The target was the WXG100 family type VII secretion target from Actinophytocola xinjiangensis.

Target sequence: MDPDESETASFDLASSSADLGEVTRNISGLLDQLDWQGADATAFRGSWGQFAPAVLTETEGTGDKATQLWRRAQRQRDASR

Starting antibody Fv, numbered sequentially along its heavy (H:) and light (L:) chains: VH: QVQLVQSGAEVKKPGSSVKVSCKASGYTFTNYRIHWVRQAPGQGLEWMGWILSLLDLIQYNEKFKGRVTITADKSTSTAYMELSSLRSEDTAVYYCARLGRRGRYWGQGTTVTVSS VL: DIQMTQSPSSLSASVGDRVTITCKASQNISSYLAWYQQKPGKAPKSLISSASSLQSGVPSRFSGSGSGTDFTLTISSLQPEDFATYFCQQYYSSRTTFGQGTKVEIK

Predicted starting complex, target first:
């Protein structure tokens, strides 16, 4: 196990990623509500449509990784008893 | 402004249970661990456990032998700690706390007195 | 669990003194250490995180140093409001633990 890696660091990253995911969903909701039209609006919505799902996938992956690392650490602790 | 507000003081008899609440505001409650920490009179801080609703994870201090139950209500942004089979040595101030890199916040404390 | 041992358990000092408190972890915790100040009847107040990062609103006379297992909190010139109990906390492990505390009293 890397001595600089901590269970707390992985949970802090998961927390920060979840906040980013929340902001991302809020922006998507605002775009759905806005009566914003034209070429710039279409281009932004297109770019956002690709960006937002990628962020949300990353957010879920970070949570899963944090859980995996924490469970591994608990198994190692139990095995050393 | 992050705030953790706890329920009021309790006087309990040995063998009973106490449930302390901790209402969070100023941040997305589910995204951060809430710790429970107690402090007996004149003594240091003792970690009891934490809950992280984001990932459905809970961890307890085994010292309490399953007497501690930590729960959360997402709809009210409130965490709870229940301690059962109370003993006189459980007399303490009980704190909830968010103890993360992006800020460390403590509730005001809840005094639980266990006496005959 | 990771044990945190503070030294000294108590000390007496005068206003203006330099105060040093140490905290030793039973294993390498990198820099995942916090320092707290606590006054009677109050919740702990965060002073330092990540071993050396001063929290917002905390006077610059407070400083922290160390990494691995040995950590130090220093108050460069003790003020009347600094008489309190100080705790270290490791948060490297998900099972966080605290030092037993160091009481700083008026001489």
């Amino acid at each position: 196990m890397d001595p600089d890696e901590s269970e707390t660091a992985s949970f802090d990253l998961a927390s920060s990623s979840a906040d980013l995911g929340e902001v991302t969903r809020n922006i998507s909701g605002l775009l759905d509500q806005l009566d914003w039209q034209g070429a710039d609006a279409t281009a932004f919505r297109g770019s956002w449509g690709q960006f937002a799902p990628a962020v949300l996938t990353e957010t879920e992956g970070t949570g899963d990784k944090a859980t995996q690392l924490w469970r591994r650490a608990q198994r190692q602790r139990d095995a050393s008893r | 402004q992050v705030q953790l507000v706890q329920s009021g003081a309790e006087v309990k008899k040995p063998g009973s249970s106490v449930k302390v609440s901790c209402k969070a505001s100023g941040y997305t409650f589910t995204n951060y661990r809430i710790h429970w920490v107690r402090q007996a009179p004149g003594q240091g801080l003792e970690w009891m456990g934490w809950i992280l609703s984001l990932l459905d994870l809970i961890q307890y201090n085994e010292k309490f032998k399953g007497r501690v139950t930590i729960t959360a209500d997402k709809s009210t942004s409130t965490a709870y700690m229940e301690l059962s089979s109370l003993r006189s040595e459980d007399t303490a101030v009980y704190y909830c706390a968010r103890l993360g890199r992006r800020g460390r916040y403590w509730g005001q404390g809840t005094t639980v007195t266990v006496s005959s | 669990d990771i044990q945190m041992t503070q030294s000294p358990s108590s000390l007496s000092a005068s206003v203006g003194d330099r105060v040093t408190i140490t905290c030793k972890a039973s294993q390498n915790i990198s820099s995942y250490l916090a320092w707290y100040q606590q006054k009677p009847g109050k919740a702990p107040k965060s002073l330092i995180s990540s071993a050396s990062s001063l929290q917002s609103g905390v006077p610059s006379r407070f400083s922290g140093s160390g990494s691995g297992t040995d950590f130090t909190l220093t108050i460069s010139s003790l003020q009347p409001e600094d008489f309190a109990t100080y705790f270290c906390q490791q948060y490297y492990s998900s099972r966080t633990t605290f030092g037993q505390g160091t009481k700083v009293e008026i001489k």

Nothing here was measured experimentally; all structures and effects on binding were computational predictions.

The first trial changed H:asparagine 31 to histidine, and predicted binding went down sharply. In CDR-H1, H:Asn31 had packed against the target's Ala18 and hydrogen-bonded to Asp19, with a backbone hydrogen bond to Ser15 (residues without a prefix are the target's). The variant could not be placed on the target with confidence, so I could only suspect that the ring fitted poorly where the small amide had been. The starting design remained the current lead.

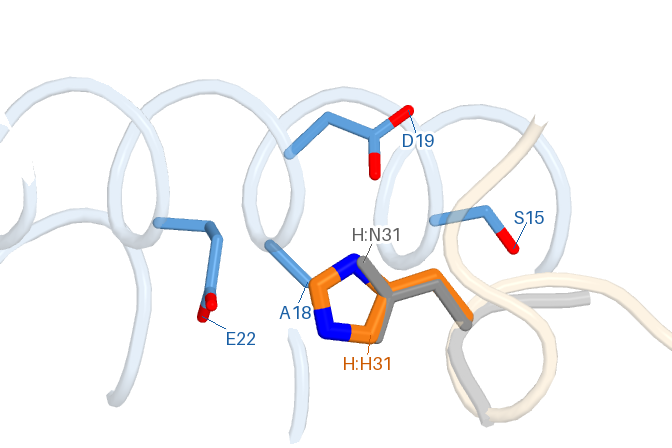
H:asparagine 31 to histidine, with the old side chain in gray, the new one in orange, and target residues Ser15, Ala18, Asp19 and Glu22 in blue. Here and below, any dashes link polar atoms that lie close in one sampled model; the discussion ignores those that don't recur across predictions.

Changing H:asparagine 31 to threonine was likely a major setback. Threonine is small and can donate a hydrogen bond, but it branches at the beta carbon and its hydroxyl has less reach than the amide. It may have been unable to meet Asp19 while keeping the backbone near Ser15, although no reliable model of the complex emerged to show this.

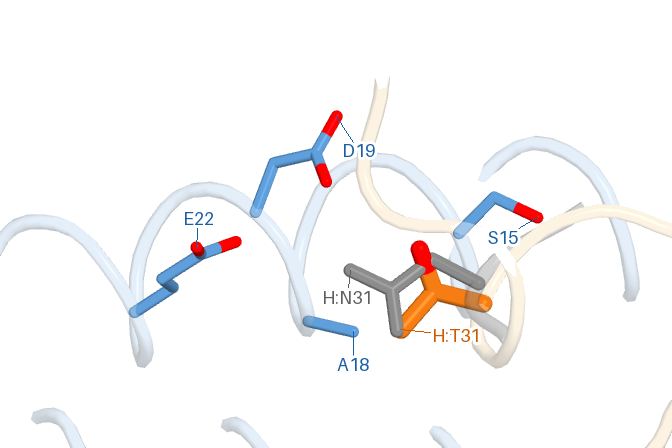
H:asparagine 31 to threonine, overlaid on the earlier design's pose beside Ser15, Ala18, Asp19 and Glu22.

The H:glycine 100 to proline variant looked, in the prediction, like a far worse binder than the current lead. H:Gly100 in CDR-H3 had only grazed Asp12, so its direct contact could hardly explain the loss, and the variant's binding geometry was uncertain. Glycine allows backbone angles that proline forbids, and the loop may have depended on that freedom.

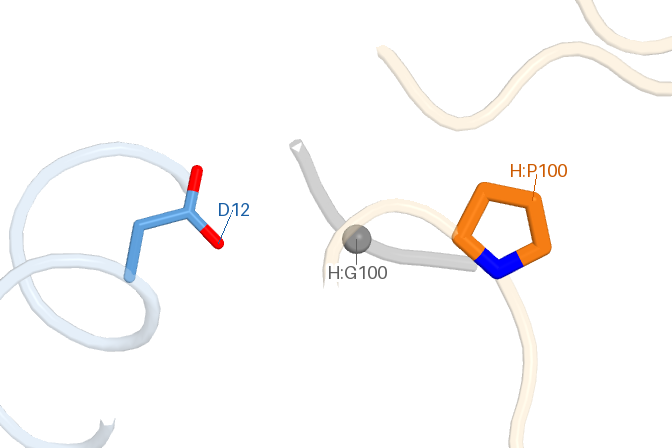
H:glycine 100 to proline, near the target's Asp12.

With H:asparagine 31 changed to leucine, predicted binding was greatly reduced. Leucine roughly matches asparagine in shape and might have covered Ala18, but it has no side-chain donor to offer Asp19. The complex was not confidently modelled. Taken with histidine and threonine, the result suggested that this site needed the polarity and geometry of the amide together.

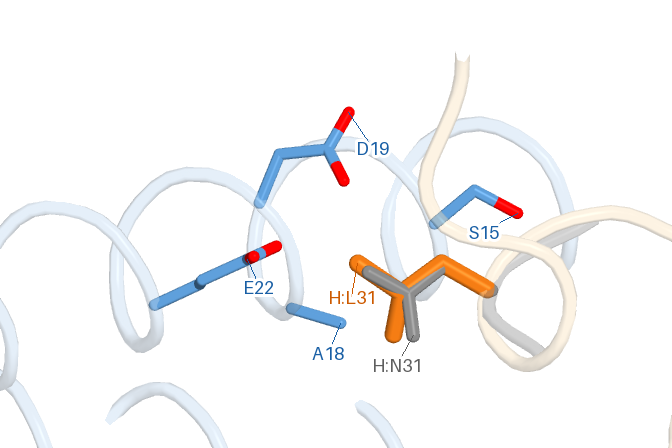
H:asparagine 31 to leucine, superimposed on the earlier design's pose with Ser15, Ala18, Asp19 and Glu22.

Next came H:leucine 55 to isoleucine; relative to the current lead, computed binding deteriorated severely. H:Leu55 in CDR-H2 had rested against Phe11 and Gly63, bridging two helical stretches of the target. Isoleucine is similarly hydrophobic, but its branch sits next to the backbone, where it might have crowded the loop. With no trustworthy placement of the variant, that remained a guess.

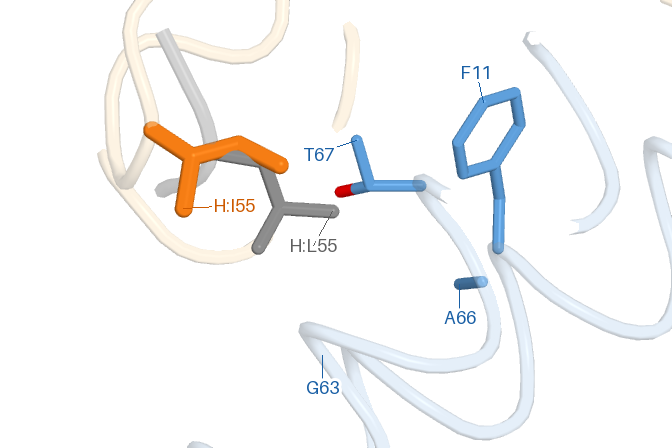
H:leucine 55 to isoleucine, overlaid on the earlier design's pose among Phe11, Gly63, Ala66 and Thr67.

When L:tyrosine 91 was changed to glutamate, predicted binding went up. This CDR-L3 residue kept its backbone hydrogen bond to Thr8 but gave up the tyrosine's packing there. Two hydrogen bonds appeared elsewhere, from H:Gln59 to Trp70 and from the backbone of L:Ser93 to Thr8. The carboxylate had no evident partner, so I inferred that removing the ring let the surrounding interface settle. This variant became the current lead.

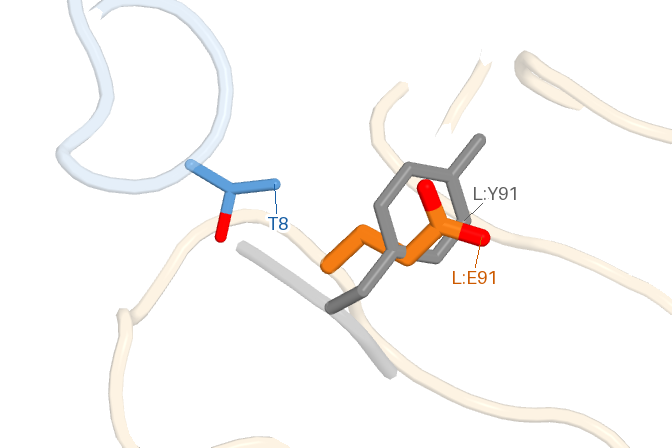
L:tyrosine 91 to glutamate, beside the target's Thr8.

The mutation of H:leucine 52 to phenylalanine was likely an improvement. Both side chains lay against Phe11 from CDR-H2, but an aromatic ring offers a broader, more rigid surface and plausibly fitted the target's ring better. The gain came despite the loss of two hydrogen bonds, from L:Tyr92 to the Glu5 backbone and from the L:Ser94 backbone to Glu7. H:Phe52 was carried forward alongside L:Glu91.

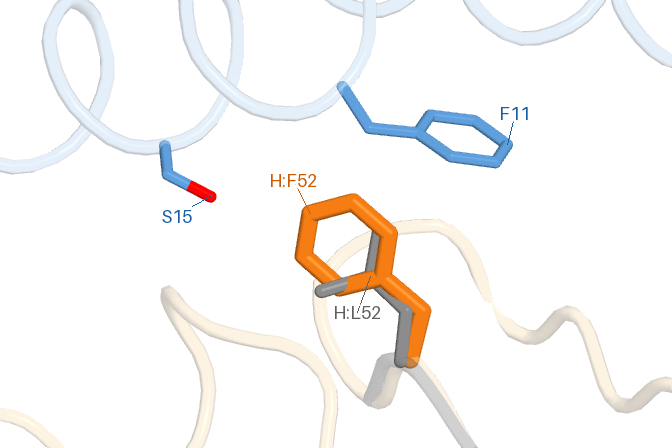
H:leucine 52 to phenylalanine, with the target's Phe11 and Ser15.

The H:leucine 57 to tyrosine variant was modelled as a worse binder than the current lead. Tyrosine touched the same residues as this CDR-H2 leucine: Phe11, Thr67 and Trp70. Across the interface, however, L:Ser94 lost its packing against Glu7, and L:Arg95 drew away from Arg77, giving up a contact but also a close approach of like charges. The larger side chain may have nudged the target out of position.

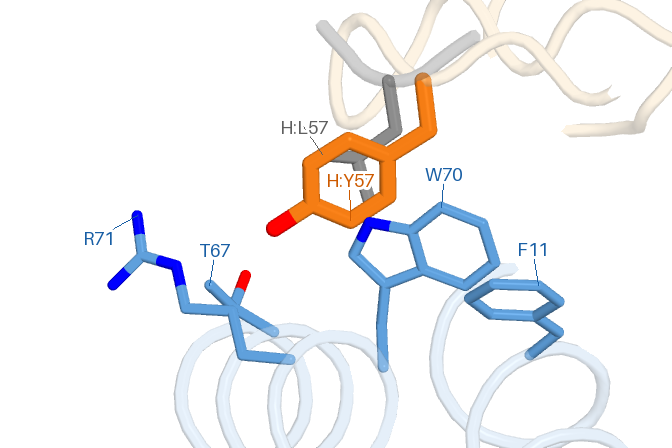
H:leucine 57 to tyrosine, among Phe11, Thr67, Trp70 and Arg71.

With H:arginine 102 changed to glutamine, binding was predicted to be maintained. Glutamine preserved this CDR-H3 position's hydrogen bond to Ser16, and it also leaned on Asp12 and bonded to its backbone. L:Tyr32 picked up contact with Thr8 as well. These additions brought no clear benefit, perhaps because polar contacts largely replace bonds to water, and the current lead kept its arginine.

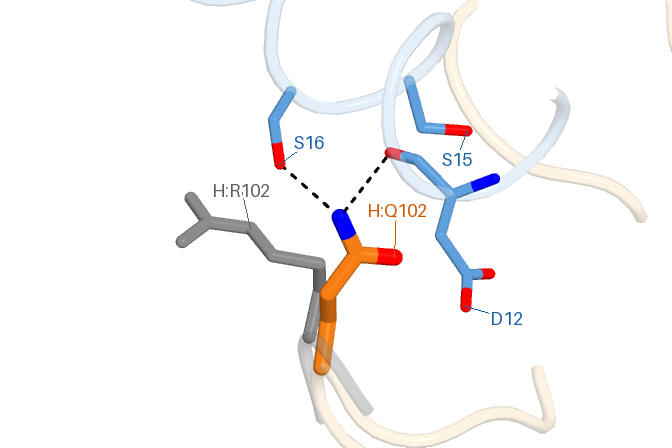
H:arginine 102 to glutamine, with Asp12, Ser15 and Ser16.

For H:leucine 57 to phenylalanine, computed binding deteriorated relative to the current lead. The ring still met Phe11, Thr67 and Trp70, so the contacts did not explain the decline. Since phenylalanine and tyrosine both fared worse, the tyrosine hydroxyl was unlikely to be the main problem. The space seemed better suited to the smaller, aliphatic leucine, which stayed.

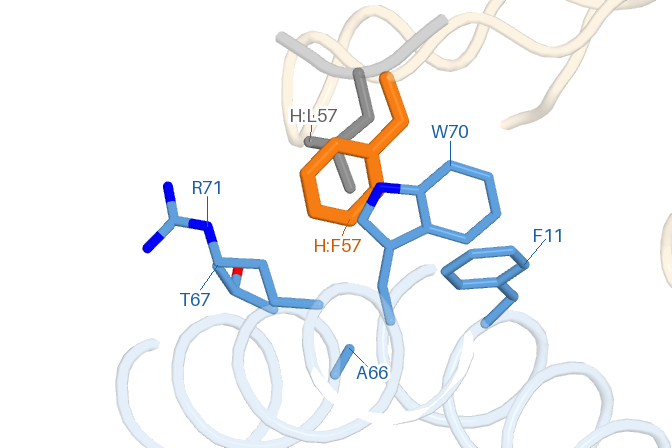
H:leucine 57 to phenylalanine, among Phe11, Ala66, Thr67, Trp70 and Arg71.

When H:arginine 102 was changed to lysine, predicted binding stayed about where it was. Lysine kept the positive charge but only brushed Ser16, where arginine had made a hydrogen bond, while L:Ser94 regained its backbone bond to Glu7. Glutamine had dispensed with the charge and lysine with the bond, so neither feature alone appeared essential. The mutation was not kept.

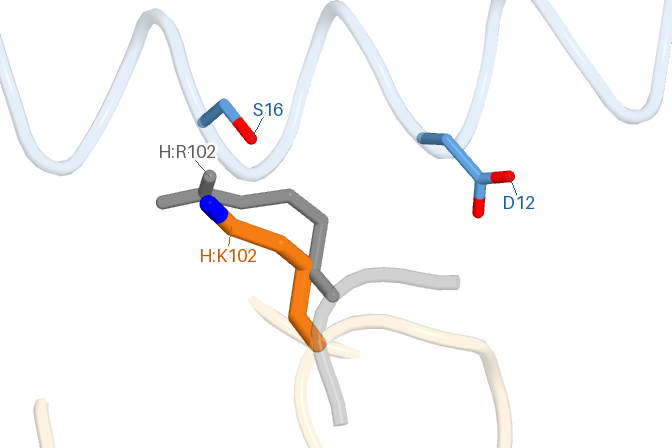
H:arginine 102 to lysine, near Asp12 and Ser16.

Changing L:serine 93 to asparagine was likely a wash. In CDR-L3, the serine had made only glancing contact with Glu7, Thr8 and Arg77. Asparagine reached far enough to pack against Asp4 and showed a backbone hydrogen bond to Thr8. Serine had made that bond in an earlier model, so the longer side chain probably added little, and the current lead was unchanged.

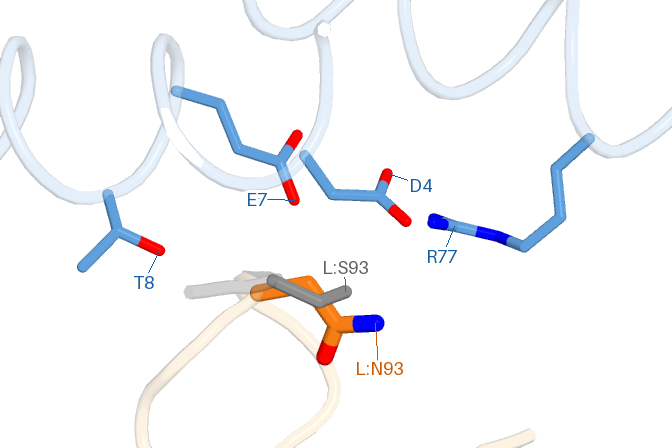
L:serine 93 to asparagine, with Asp4, Glu7, Thr8 and Arg77.

The L:glutamate 91 to aspartate variant looked, by computation, like neither a better nor a worse binder than the current lead. Aspartate retained the backbone hydrogen bond to Thr8 and added some packing against it. That the acid could be shortened so freely argued against a precisely placed carboxylate being important. Glutamate was retained.

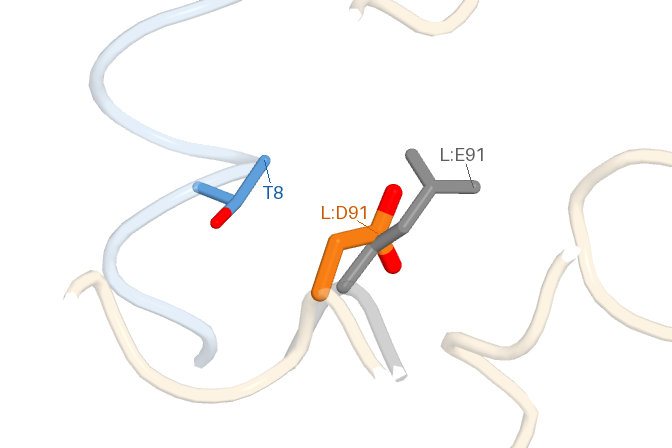
L:glutamate 91 to aspartate, beside the target's Thr8.

With L:glutamate 91 changed to arginine, expected binding was essentially maintained. Arginine kept the backbone bond to Thr8, packed against that residue and formed a salt bridge with Asp12, without displacing the current lead. Two acids and a base had now performed alike. This supported the idea that the earlier gain came from removing tyrosine, with the charge of its replacement mattering little.

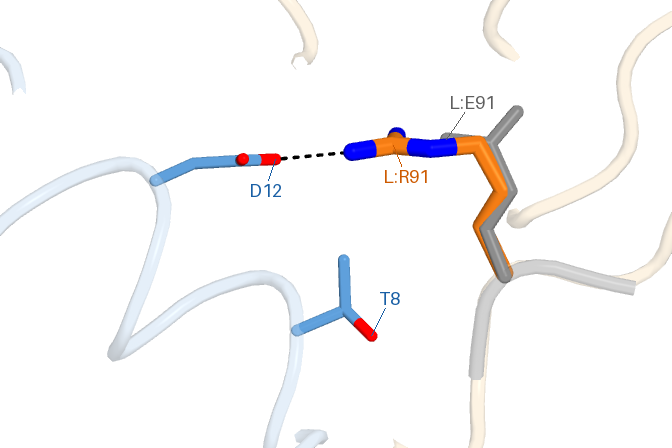
L:glutamate 91 to arginine, with Thr8 and Asp12.

Then came L:serine 94 to arginine; against the current lead, predicted binding deteriorated steeply. This CDR-L3 serine had hydrogen-bonded to Glu7 and Trp70 and packed against Glu7. Arginine made a salt bridge with Glu7 and a hydrogen bond to Gln74, but it lost the Trp70 bond and lay against the like-charged Arg77.

Elsewhere, H:Trp50 and H:Gln59 lost their packing against Trp70, and H:Leu57 came off Thr67. New contacts of H:Leu55 with Ala14 and L:Tyr32 with Thr8 did not compensate. I read this as a long, charged side chain disturbing the packing around Trp70.

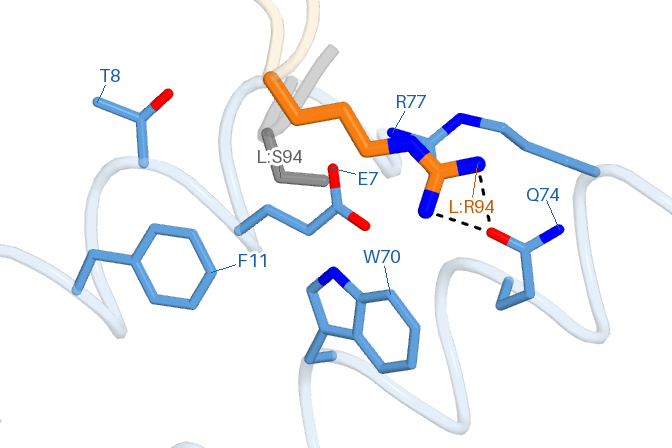
L:serine 94 to arginine, among Glu7, Thr8, Phe11, Trp70, Gln74 and Arg77.

When L:serine 94 was changed to leucine, computed binding went up. Leucine surrendered the hydrogen bonds to Glu7 and Trp70, but it packed against Glu7, Thr8 and Phe11, and neighbouring L:Arg95 gained a salt bridge with Asp4. It seemed to extend the hydrophobic enclosure that the heavy chain already provided for Phe11, without bringing another charge to Arg77. L:Leu94 joined the current lead.

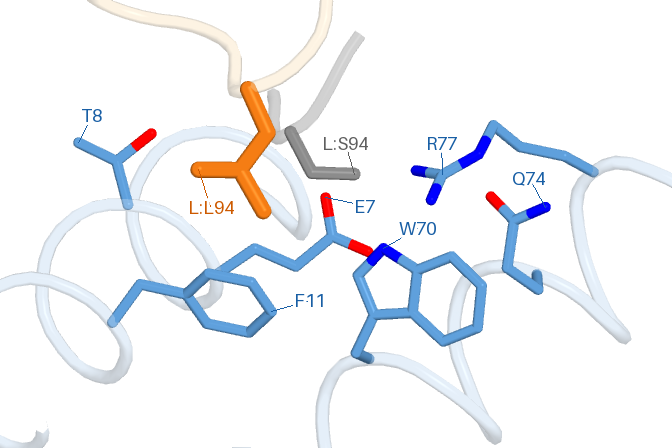
L:serine 94 to leucine, among Glu7, Thr8, Phe11, Trp70, Gln74 and Arg77.

The mutation of H:asparagine 31 to aspartate was likely a large setback. Although almost identical in shape, aspartate lost the contacts with Ser15, Ala18 and Asp19, and instead paired with Arg25 while sitting close to the negative Glu22. H:Tyr32 lost its Ser15 packing and Asp19 hydrogen bond, and H:Thr28 its packing against Glu22.

Contacts gained by H:Leu55 with Ala14, H:Gln59 with Glu7 and L:Leu94 with Trp70 did not make up the difference. Replacing a hydrogen-bond donor with a negative charge opposite Asp19 probably pushed CDR-H1 out of register.

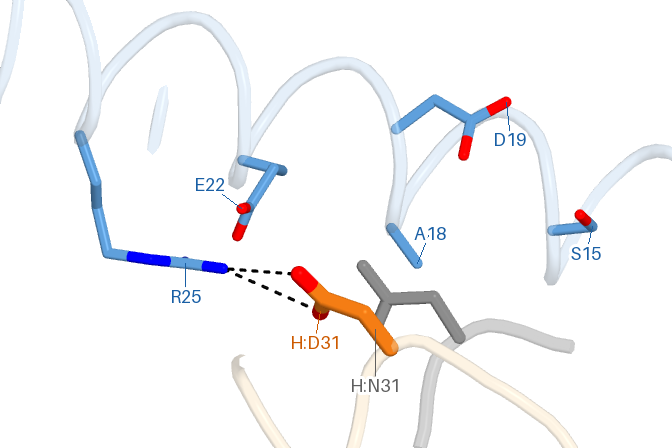
H:asparagine 31 to aspartate, with Ser15, Ala18, Asp19, Glu22 and Arg25.

The L:leucine 94 to isoleucine variant was predicted to bind about as well as the current lead. Isoleucine covered the same Glu7, Thr8 and Phe11 and added a backbone hydrogen bond to Thr8. H:Gln59 gained a hydrogen bond to Trp70 and L:Tyr32 one to Glu5, while H:Leu55 lost contact with Phe11 and L:Arg95 its salt bridge with Asp4. The changes apparently balanced, and leucine stayed.

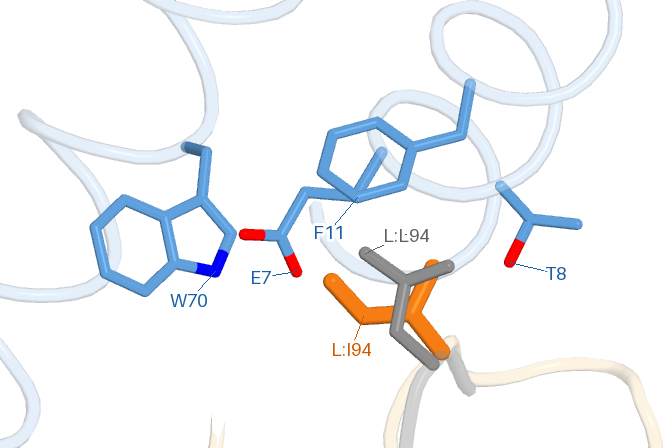
L:leucine 94 to isoleucine, with Glu7, Thr8, Phe11 and Trp70.

The best design overall combined L:tyrosine 91 to glutamate, H:leucine 52 to phenylalanine and L:serine 94 to leucine. It was predicted to bind far better than the starting antibody, and its interface was modelled with confidence.

Final sequence: VH: QVQLVQSGAEVKKPGSSVKVSCKASGYTFTNYRIHWVRQAPGQGLEWMGWIFSLLDLIQYNEKFKGRVTITADKSTSTAYMELSSLRSEDTAVYYCARLGRRGRYWGQGTTVTVSS VL: DIQMTQSPSSLSASVGDRVTITCKASQNISSYLAWYQQKPGKAPKSLISSASSLQSGVPSRFSGSGSGTDFTLTISSLQPEDFATYFCQQEYSLRTTFGQGTKVEIK

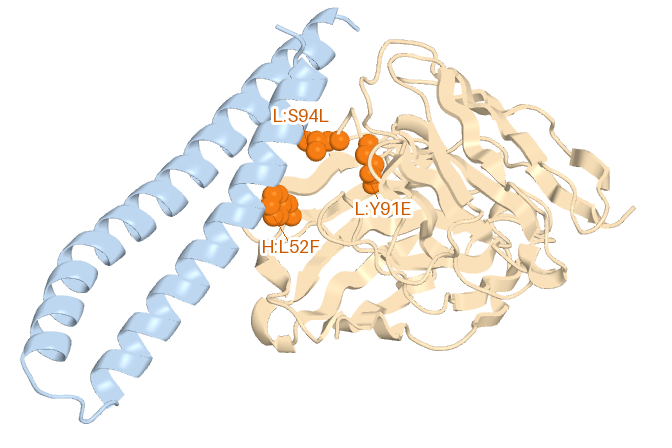
The whole final complex, with the target in pale blue, the binder in pale orange and the side chains that differ from the start as orange spheres.

Against this target, the predictions favored a closely fitted, largely hydrophobic surround for Phe11 and Trp70. H:Arg33, H:Trp50, H:Phe52, H:Leu55, H:Leu57 and L:Leu94 all met Phe11, while H:Trp50, H:Leu57 and H:Gln59 covered Trp70. The preferred side chains were phenylalanine at H:52, leucine at H:55 and H:57, and either leucine or isoleucine at L:94.

Along the helix from Ser15 to Glu22, they favored neutral hydrogen-bonding groups, above all asparagine at H:31, flanked by the untested H:Thr28 and H:Tyr32. Salt bridges from H:Arg101 to Asp12 and L:Arg95 to Asp4 were present but likewise never probed directly. There was more latitude at L:91, which accepted either charge in place of tyrosine, and at H:102 and L:93, which tolerated the polar replacements tried.

The changes to avoid, on these predictions, were replacing H:Asn31, proline at H:100, isoleucine at H:55, aromatic rings at H:57 and arginine at L:94. An extra hydrogen bond or salt bridge did not by itself promise better predicted binding, least of all when it came at the expense of the CDR-H1 contacts or the packing around Trp70.